The target is a chitinase A N-terminal domain-containing protein from Paenibacillaceae, and the stretch shown may be one domain of a longer chain. Chitinases are enzymes that break down chitin.

Target sequence: MSSDNLEGNGNFKVAMYMWWGTNGTTYRLYENGVLIDTQNLSDRTPSAQEAVSTIANKAKGNYEYRAELVNFAGVVSSDSIMIQVTK

The site is mostly β-strand. One part runs from L6 through Y17, and others include V52, Y65, A67 and the stretch from S77 to I83. Greasy residues such as L6, F12, V14 and I81 sit among charged ones such as K13 and D79. The flexible start of the chain, M1 to N5, lies at one edge, with W19 and W20 in a nearby loop.

The binder is a nanobody, a single antibody domain that usually reaches its target through three loops, CDR1 to CDR3. Residues are numbered straight along each chain, not by an antibody scheme.

Starting design: QVQLQESGGGLVQAGGSLRLSCAASGSISQKDKVTWYRQAPGKQREWVATMVSRWMFALASSVEGRFTLSRDNAKNTVYLQMNSLKPEDTAVYYCNLKKGKLDYWGQGTQVTVSS

The two are predicted to dock like this:
């Protein structure tokens, strides 16, 4: 067993939860470089800021998901994952 | 060389909760990805959820809202909190730690959900 890809069908969720650092005001999600979701964020102290994106019915293949947290100063955090749809 | 040990599995009634632990023998950095998979007897391995970073997660739709991930950096441990368990969640759960191109796997922990 090994892989740097996630195995699964084309239905899954990408989520963000953020408690520390600079709060974002916008969450953006890109799929293979194309913006597919944007959500405005609100202060939820003491709870984390949250956003959930639903990804449905993706064909077999490899997809890069890159998420950004953005405020007035620009992109304050960004991370990505490759997801492989095998079913 | 990083070693992983899953724990926290067991027998629970449907509707119940369990917390699985994936303890690493070395540090888990912010760029490392931790993934939970599960495999029921006679079925293919199924992806459950990935902690991409401190704030970014990916989850199978079948477990979103019921399962959550967290980490304790001081203990080099990632947790899978499993709530509202169903019999179909019965499986051996494995954690995977990806450090760059390197993969590390635990030996698995059994979760059994009775109806």
């Amino acid at each position: 067993m090994s892989s740097d890809n996630l195995e699964g069908n084309g239905n899954f969720k990408v989520a963000m939860y953020m408690w520390w650092g600079t709060n974002g005001t916008t969450y953006r999600l890109y799929e293979n470089g194309v913006l597919i979701d944007t959500q405005n964020l609100s202060d939820r102290t003491p709870s984390a800021q949250e956003a959930v994106s639903t990804i449905a019915n993706k064909a077999k293949g490899n997809y890069e998901y890159r998420a950004e947290l953005v405020n007035f100063a620009g992109v304050v955090s960004s991370d990505s994952i490759m997801i492989q749809v095998t079913k | 060389q990083v070693q992983l040990q899953e724990s926290g599995g067991g027998l629970v009634q449907a509707g119940g909760s369990l917390r699985l632990s994936c303890a690493a023998s070395g540090s888990i950095s912010q760029k490392d990805k931790v993934t939970w998979y599960r495999q029921a007897p006679g079925k293919q391995r199924e992806w459950v959820a990935t902690m991409v970073s401190r704030w970014m997660f990916a989850l199978a739709s079948s477990v979103e809202g019921r399962f959550t991930l967290s980490r304790d950096n001081a203990k080099n441990t990632v947790y899978l909190q499993m709530n509202s368990l169903k019999p179909e969640d019965t499986a051996v759960y494995y954690c995977n730690l990806k450090k760059g191109k390197l993969d590390y796997w635990g030996q698995g922990t059994q979760v059994t959900v009775s109806s």

In the starting model, CDR2 does much of the work. The backbones of the binder's W55, F57 and L59 pair with those of the target's Y17, A15 and K13, like neighboring strands in a sheet.

Every verdict here is a structure prediction model's opinion of the interface, not a laboratory measurement. Each step tests its swaps on the working design, the best version so far.

## Step 1: T35→I/F57→Y/L59→V

Swapping T35 in CDR1 and F57 and L59 in CDR2 makes the design underperform the working design by a wide margin in silico, so the starting version stays. Up close, little looks broken. I35 packs against the target's L6, which T35 only grazed. Y57 keeps its partners A15 and Y17, and V59 still pairs with K13. Elsewhere, S53 and W55 lose some packing, but these contacts don't account for so large a drop.

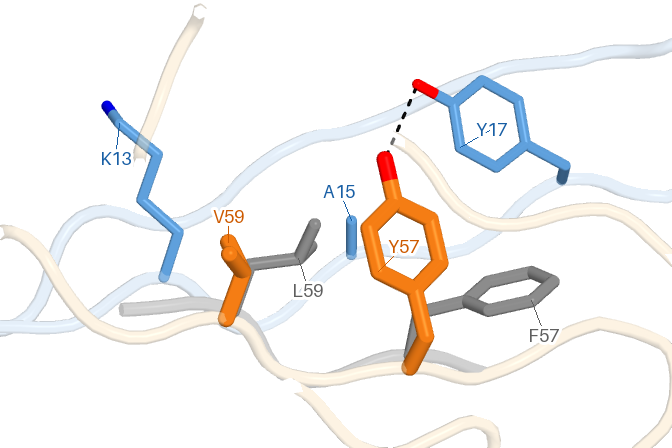
F57→Y/L59→V beside the target's K13, A15 and Y17, with old side chains in gray, new ones in orange and target residues in blue. Only one of the repeated predictions is pictured each time, with dashes for its possible hydrogen bonds; only those that persist from model to model count as bonds in the text.

## Step 2: W55→F/A58→F/K98→R

This trio, two swaps in CDR2 and one in CDR3, also underperforms heavily in silico and is dropped. W55 spans a broad patch from M16 to D79 and hydrogen bonds to D79; F55 covers less and loses that bond. F58 reaches L6, F12, V14, Y65, I81 and I83, where A58 made only light contact, and R98 forms a salt bridge with the target's D4. Meanwhile, T50 and R54 lose contacts. Perhaps the bulky ring at 58 crowds its neighbors, though the swaps can't be separated.

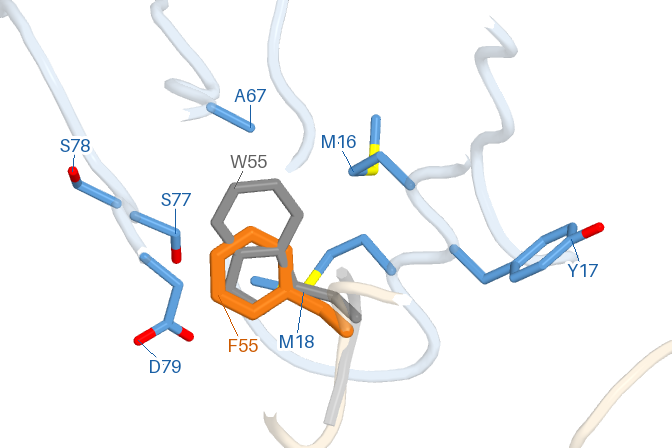
W55→F near the target's M16, Y17, M18, A67, S77, S78 and D79.

## Step 3: F57→L/D103→G

With F57 in CDR2 and D103 in CDR3 both replaced, the design underperforms in silico, though less severely. The working design is unchanged. L57 keeps the backbone pairing with A15 and the packing on Y17, but no longer packs on A15. D103 was only brushing the target's S3, and G103 has no lasting contact. Leucine lacks phenylalanine's flat ring, so poorer cover over A15 may contribute.

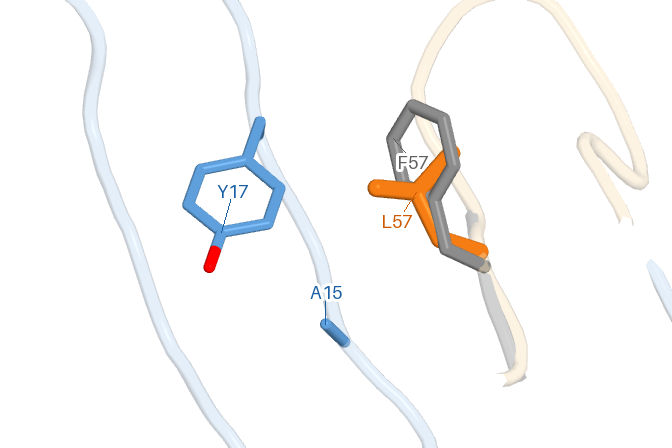
F57→L beside the target's A15 and Y17.

## Step 4: S53→E/A58→N/L59→F

Three CDR2 swaps arrive together, and the result falls far behind the working design in silico. They are not kept. The model finds no placement it trusts, so there are no new contacts to read. Before the change, S53 hydrogen bonds to the target's D79, A58 sits lightly among L6, K13, V14 and I83, and L59 pairs with K13. Glutamate at 53 would bring a negative charge toward negative D79, so repulsion is a plausible factor.

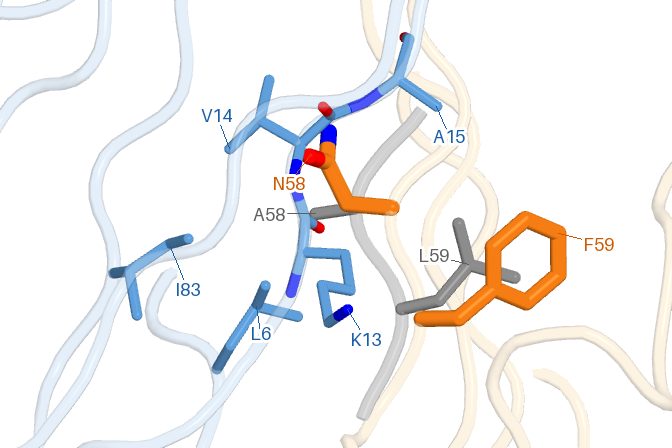
A58→N/L59→F laid onto the earlier design's pose, with the target's L6, K13, V14, A15 and I83.

## Step 5: V52→Y/S53→L/F57→W

This CDR2 combination underperforms by a large margin in silico, and the working design stands. Again the prediction offers no reliable pose. The original V52 packs on the target's I81, S53 hydrogen bonds to D79, and F57 pairs with A15 while covering Y17. Leucine's side chain cannot hydrogen bond, so losing the link to D79 may hurt, but two bulkier rings arrive at the same time.

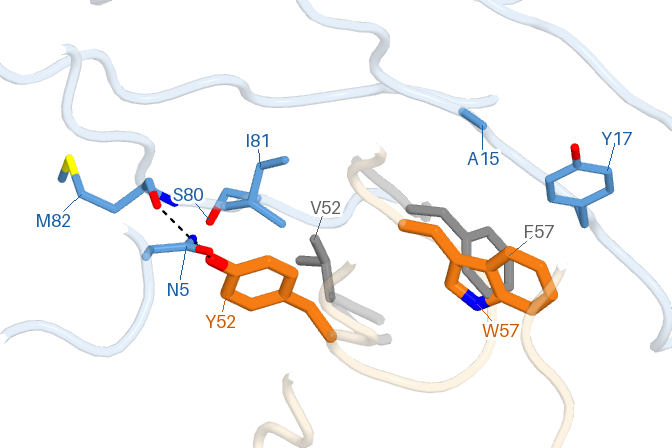
V52→Y/F57→W near the target's N5, A15, Y17, S80, I81 and M82.

## Step 6: K31→R/L59→Y

One swap in CDR1 and one in CDR2 leave the design level with the working design in silico, so neither is carried forward. K31 forms a salt bridge with the target's D79; R31 has the same charge but no steady contact. Y59 preserves the backbone pairing with K13, and its side chain adds nothing clear. The K31 bridge may count for little in this model, unless the swap at 59 offsets its loss.

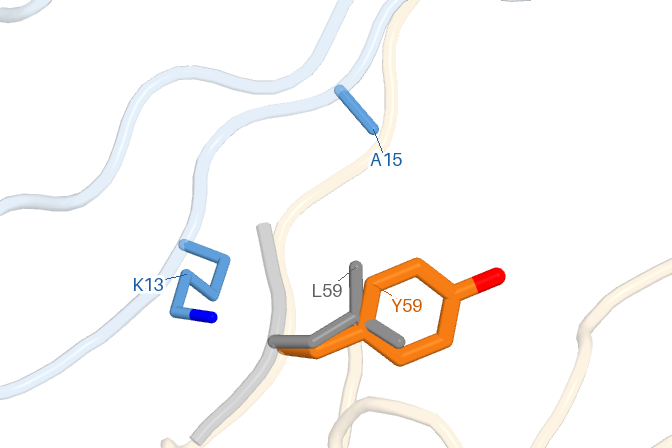
L59→Y beside the target's K13 and A15.

## Step 7: T50→V/W55→F/L59→W

These three CDR2 swaps outperform the working design in silico and become the new working design. V50 holds on to the target's L6 but loses I81. F55 keeps its pairing with Y17 and contact with M18, giving up the rest of W55's patch and the bond to D79. W59 still pairs with K13 and now packs on K13, A15 and V52. In the framework, W47 gains a backbone bond to E7 and packing on I83. Tryptophan's large aromatic surface may explain part of the gain, but no swap is tested alone.

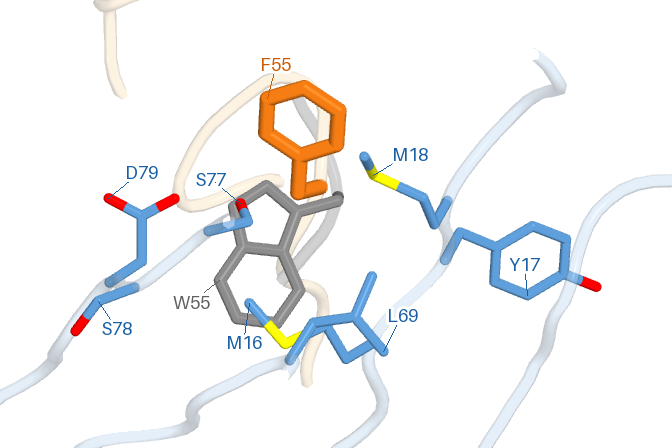
W55→F near the target's M16, Y17, M18, L69, S77, S78 and D79.

## Step 8: F55→L/A58→D/K98→L

Changing two CDR2 residues and one in CDR3 sends the design far below the working design in silico. All three are discarded, and the model commits to no pose. In the working design, F55 pairs with the target's Y17 and packs on M18, A58 rests on V14, and K98 forms a salt bridge with D4. Aspartate would put a charge against greasy V14, a likely mismatch, although leucine also removes the charge at 98.

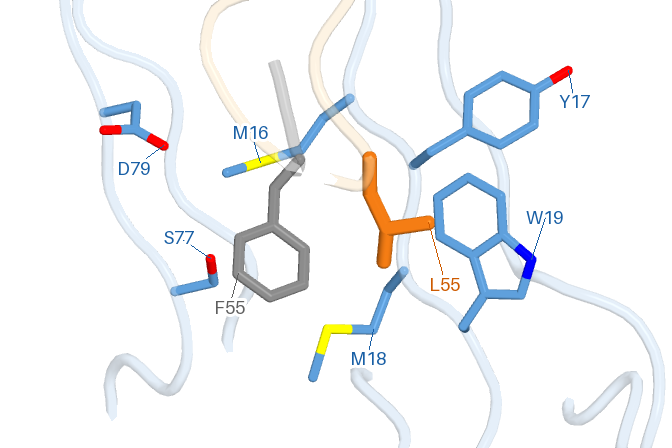
F55→L laid onto the earlier design's pose, with the target's M16, Y17, M18, W19, S77 and D79.

## Step 9: A58→I/K98→R

This CDR2 and CDR3 pair underperforms in silico, by a plain rather than a large margin, and isn't adopted. I58 trades the target's V14 for F12, I81 and I83. R98 keeps the salt bridge with D4 and adds a hydrogen bond to S2. But W47 loses its backbone-to-backbone bond with E7 and its packing on I83, and M56 loses I81. The larger side chain at 58 may win its contacts at its neighbors' expense.

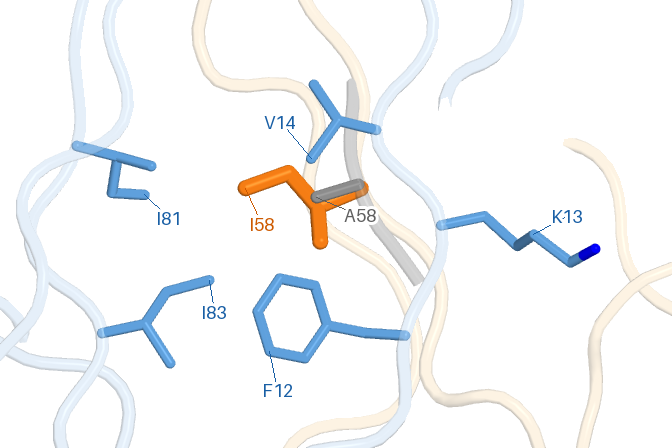
A58→I near the target's F12, K13, V14, I81 and I83.

## Step 10: F55→P/M56→L/W59→Y

Here three CDR2 swaps leave the design well behind in silico, and the working design is retained. No dependable pose emerges. What is at stake is the pairing of F55 with the target's Y17, the packing of M56 across Y65, A67, D79, S80 and I81, and W59's hold on K13, A15 and V52. Proline's rigid ring often disrupts strand pairing, which makes it a reasonable suspect but not a proven one.

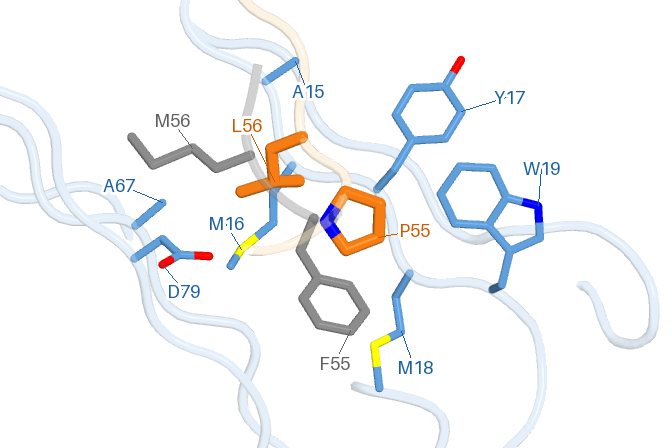
F55→P/M56→L laid onto the earlier design's pose, with the target's A15, M16, Y17, M18, W19, A67 and D79.

## Step 11: F57→I/W59→Y

With both CDR2 swaps in place, the design greatly underperforms in silico. Neither is kept. F57 pairs with the target's A15 and covers Y17, while W59 pairs with K13 and packs on K13, A15 and V52; the variant gives no trustworthy view of what replaces them. Together the swaps remove one aromatic ring and shrink another, so reduced cover is a fair guess.

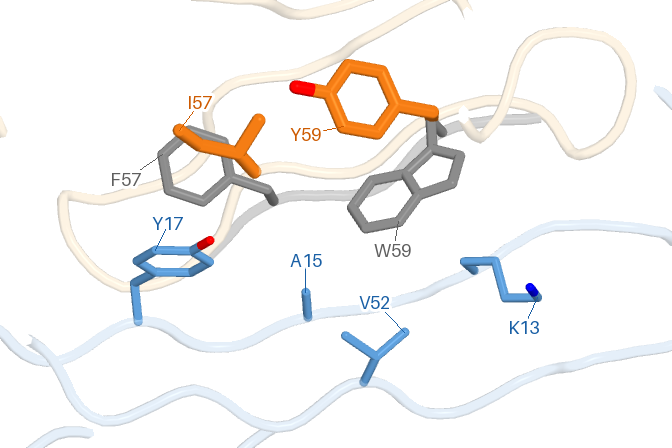
F57→I/W59→Y laid onto the earlier design's pose, with the target's K13, A15, Y17 and V52.

## Step 12: A58→Y/W59→Y/D103→Y

Putting tyrosine at two CDR2 positions and one in CDR3 makes the design underperform badly in silico, and the working design remains. The interface can't be placed with confidence. A58 had packed on the target's V14, W59 on K13, A15 and V52, and D103 had hydrogen bonded to S3. A big ring in place of tiny A58 could cause crowding, but the other two swaps are equally open to blame.

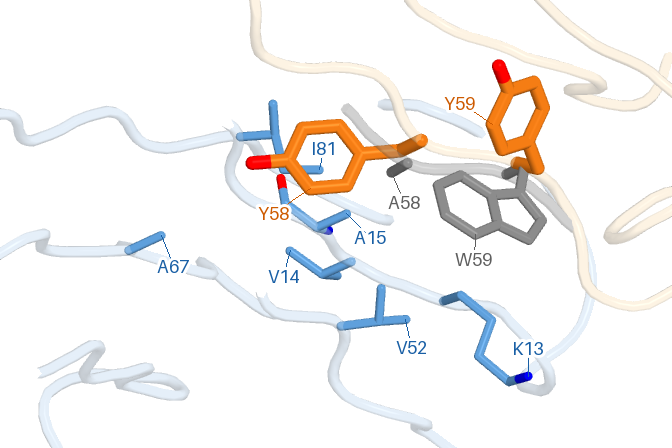
A58→Y/W59→Y laid onto the earlier design's pose, with the target's K13, V14, A15, V52, A67 and I81.

## Step 13: K33→R/F55→D

This pairing of a CDR1 swap with a CDR2 swap outperforms in silico and is carried forward as the working design. R33 keeps K33's hydrogen bond to the backbone of the target's S3, adds another to S3 and packs on I81. D55 retains the backbone pairing with Y17 and gives up M18 for a hydrogen bond to S77. Next door, R54 gains a backbone bond to W19. D55 also sits near like-charged D79, a cost the new polar contacts may outweigh.

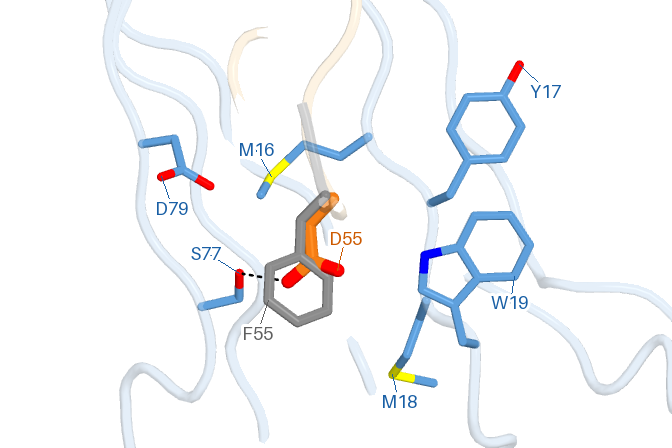
F55→D near the target's M16, Y17, M18, W19, S77 and D79.

## Step 14: W59→Y/K98→R/D103→L

One CDR2 swap and two in CDR3 drop the design far below the working design in silico, so they are rejected. The binder now sits differently on the target. Y59 has no steady contact, R98 leaves D4 for D79, M1, S80 and I81, and L103 packs on S2, S3 and I81. Losing W59's broad aromatic cover may help loosen the old arrangement, but the shift prevents a swap-by-swap reading.

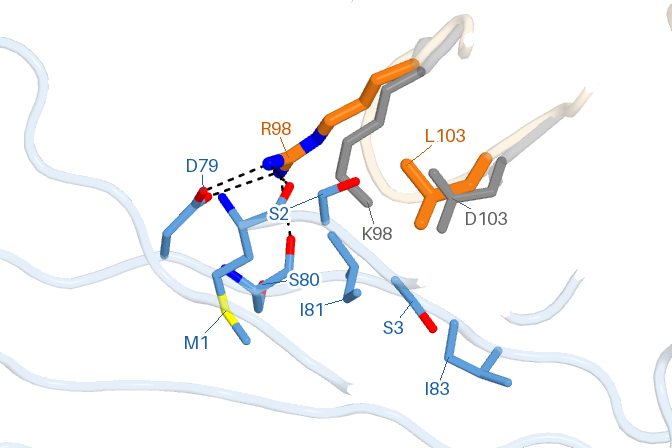
K98→R/D103→L with the old binder laid onto the new pose, near the target's M1, S2, S3, D79, S80, I81 and I83.

## Step 15: R33→G/S53→Y/D55→T

The design underperforms by a wide margin in silico with these swaps in CDR1 and CDR2, and none is retained. The model can't settle on a pose. R33 had bonded to the target's S3 and packed on I81, S53 had bonded to D79, and D55 had bonded to S77. Glycine has no side chain with which to replace arginine's contacts, a likely part of the loss.

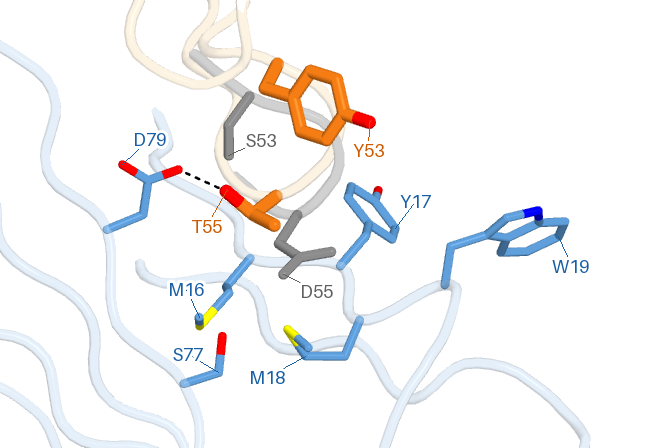
S53→Y/D55→T near the target's M16, Y17, M18, W19, S77 and D79.

## Step 16: F57→I/A58→I/W59→Y

Three adjacent CDR2 swaps again leave the design far behind in silico, and the working design stays put. F57 covers the target's Y17, A58 touches V14, and W59 spans K13, A15 and V52, but the variant yields no firm contacts for comparison. Replacing aromatic surface at 57 and 59 while adding bulk at 58 may disturb the fit, and the individual shares remain unknown.

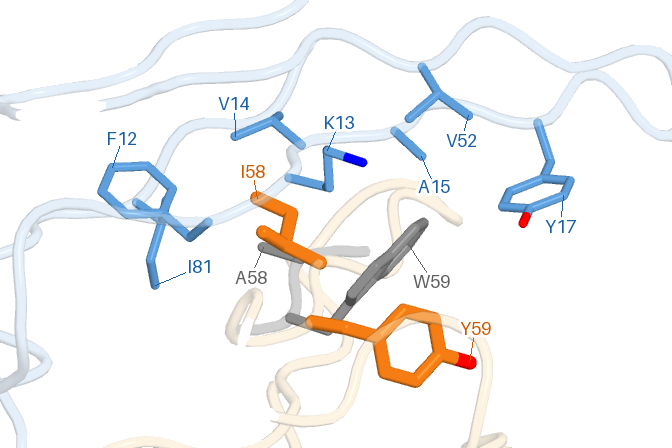
A58→I/W59→Y laid onto the earlier design's pose, with the target's F12, K13, V14, A15, Y17, V52 and I81.

## Step 17: R33→K/D55→E/F57→Y

These swaps in CDR1 and CDR2 match the working design in silico and are not carried forward. K33 only grazes the target's S3, D4 and L6. E55 keeps the pairing with Y17 but loses the bond to S77, while Y57 keeps both A15 and Y17. Each swap preserves the charge or aromatic character of its position, which may be why the prediction holds level.

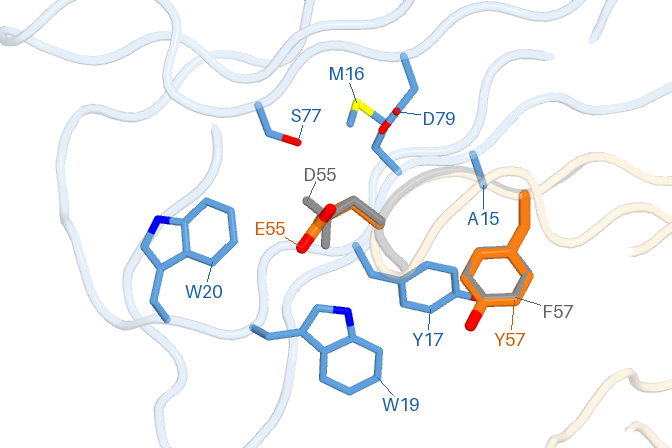
D55→E/F57→Y near the target's A15, M16, Y17, W19, W20, S77 and D79.

## Step 18: R54→M/F57→L

Two CDR2 swaps produce no real change in silico, so the working design is kept. M54 loses the packing on the target's W19 but retains the hydrogen bond, which comes from the binder's backbone. L57 still pairs with A15 and packs on Y17. With those links intact, the side chain at 54 may matter little.

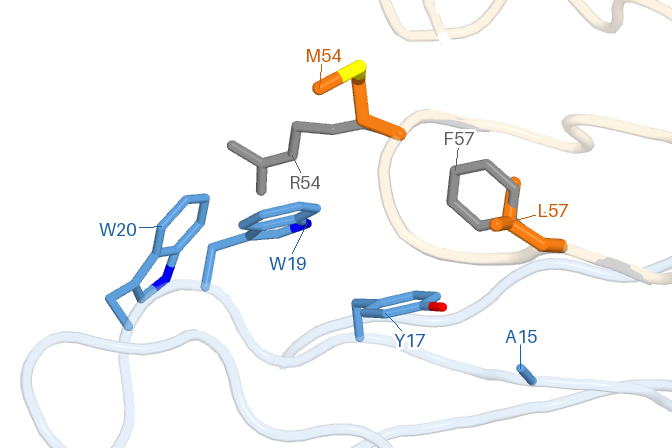
R54→M/F57→L near the target's A15, Y17, W19 and W20.

## Step 19: M56→V/F57→T/A58→Q

This CDR2 trio underperforms strongly in silico and is set aside. No pose earns the model's confidence. M56 had packed on the target's M16, A67 and D79, F57 on Y17, and A58 on V14. Threonine is small and lacks a ring, so weaker cover over Y17 is one possible cause among three swaps.

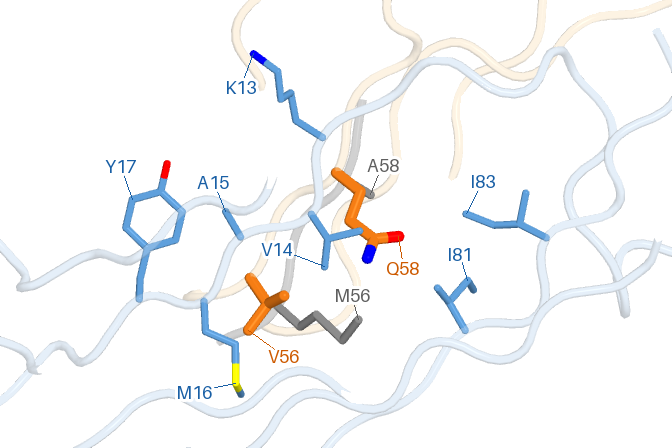
M56→V/A58→Q laid onto the earlier design's pose, with the target's K13, V14, A15, M16, Y17, I81 and I83.

## What this target wants from a binder

The best design overall is the one from step 13. It differs from the start by K33→R/T50→V/W55→D/L59→W, and it outperforms that start by a wide margin in silico.

Final design: QVQLQESGGGLVQAGGSLRLSCAASGSISQKDRVTWYRQAPGKQREWVAVMVSRDMFAWASSVEGRFTLSRDNAKNTVYLQMNSLKPEDTAVYYCNLKKGKLDYWGQGTQVTVSS

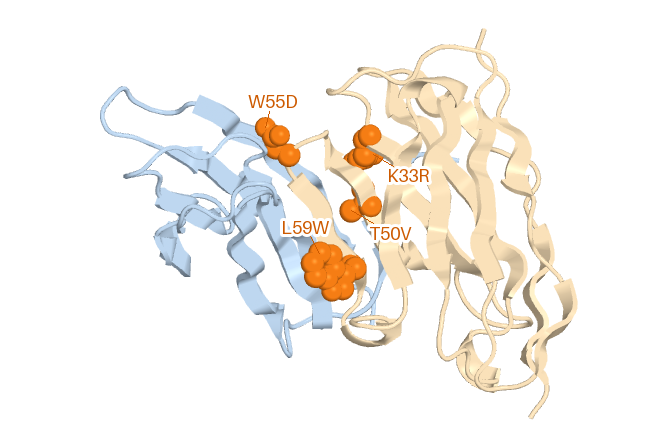
The whole final complex, with the target in pale blue, the binder in pale orange and the side chains that differ from the start as orange spheres.

The predictions favor a CDR2 strand whose backbone pairs with the target's Y17, A15 and K13 through positions 55, 57 and 59. At 59, they favor tryptophan, whose broad ring covers K13, A15 and V52; every later group that replaces it with tyrosine falls far behind. At 57, an aromatic side chain is the safest choice. Leucine gives mixed results, and isoleucine and threonine appear only in failing groups.

Position 58 seems to want something small. Alanine touches V14, and every larger replacement, greasy, polar or charged, appears in a group that loses ground. Serine at 53, bonded to the target's D79, likewise survives every challenge. At 55, an acidic side chain does well in the later designs, while proline, leucine and threonine appear only in poor groups. Position 54 looks tolerant.

Toward the start of the target chain, a positive side chain at 33 suits S3, with arginine and lysine close to interchangeable. K98 pairs with D4 and D103 bonds to S3, and no replacement at either position improves the prediction. Most of these swaps are tested in groups, so these are preferences to test one at a time, not settled rules.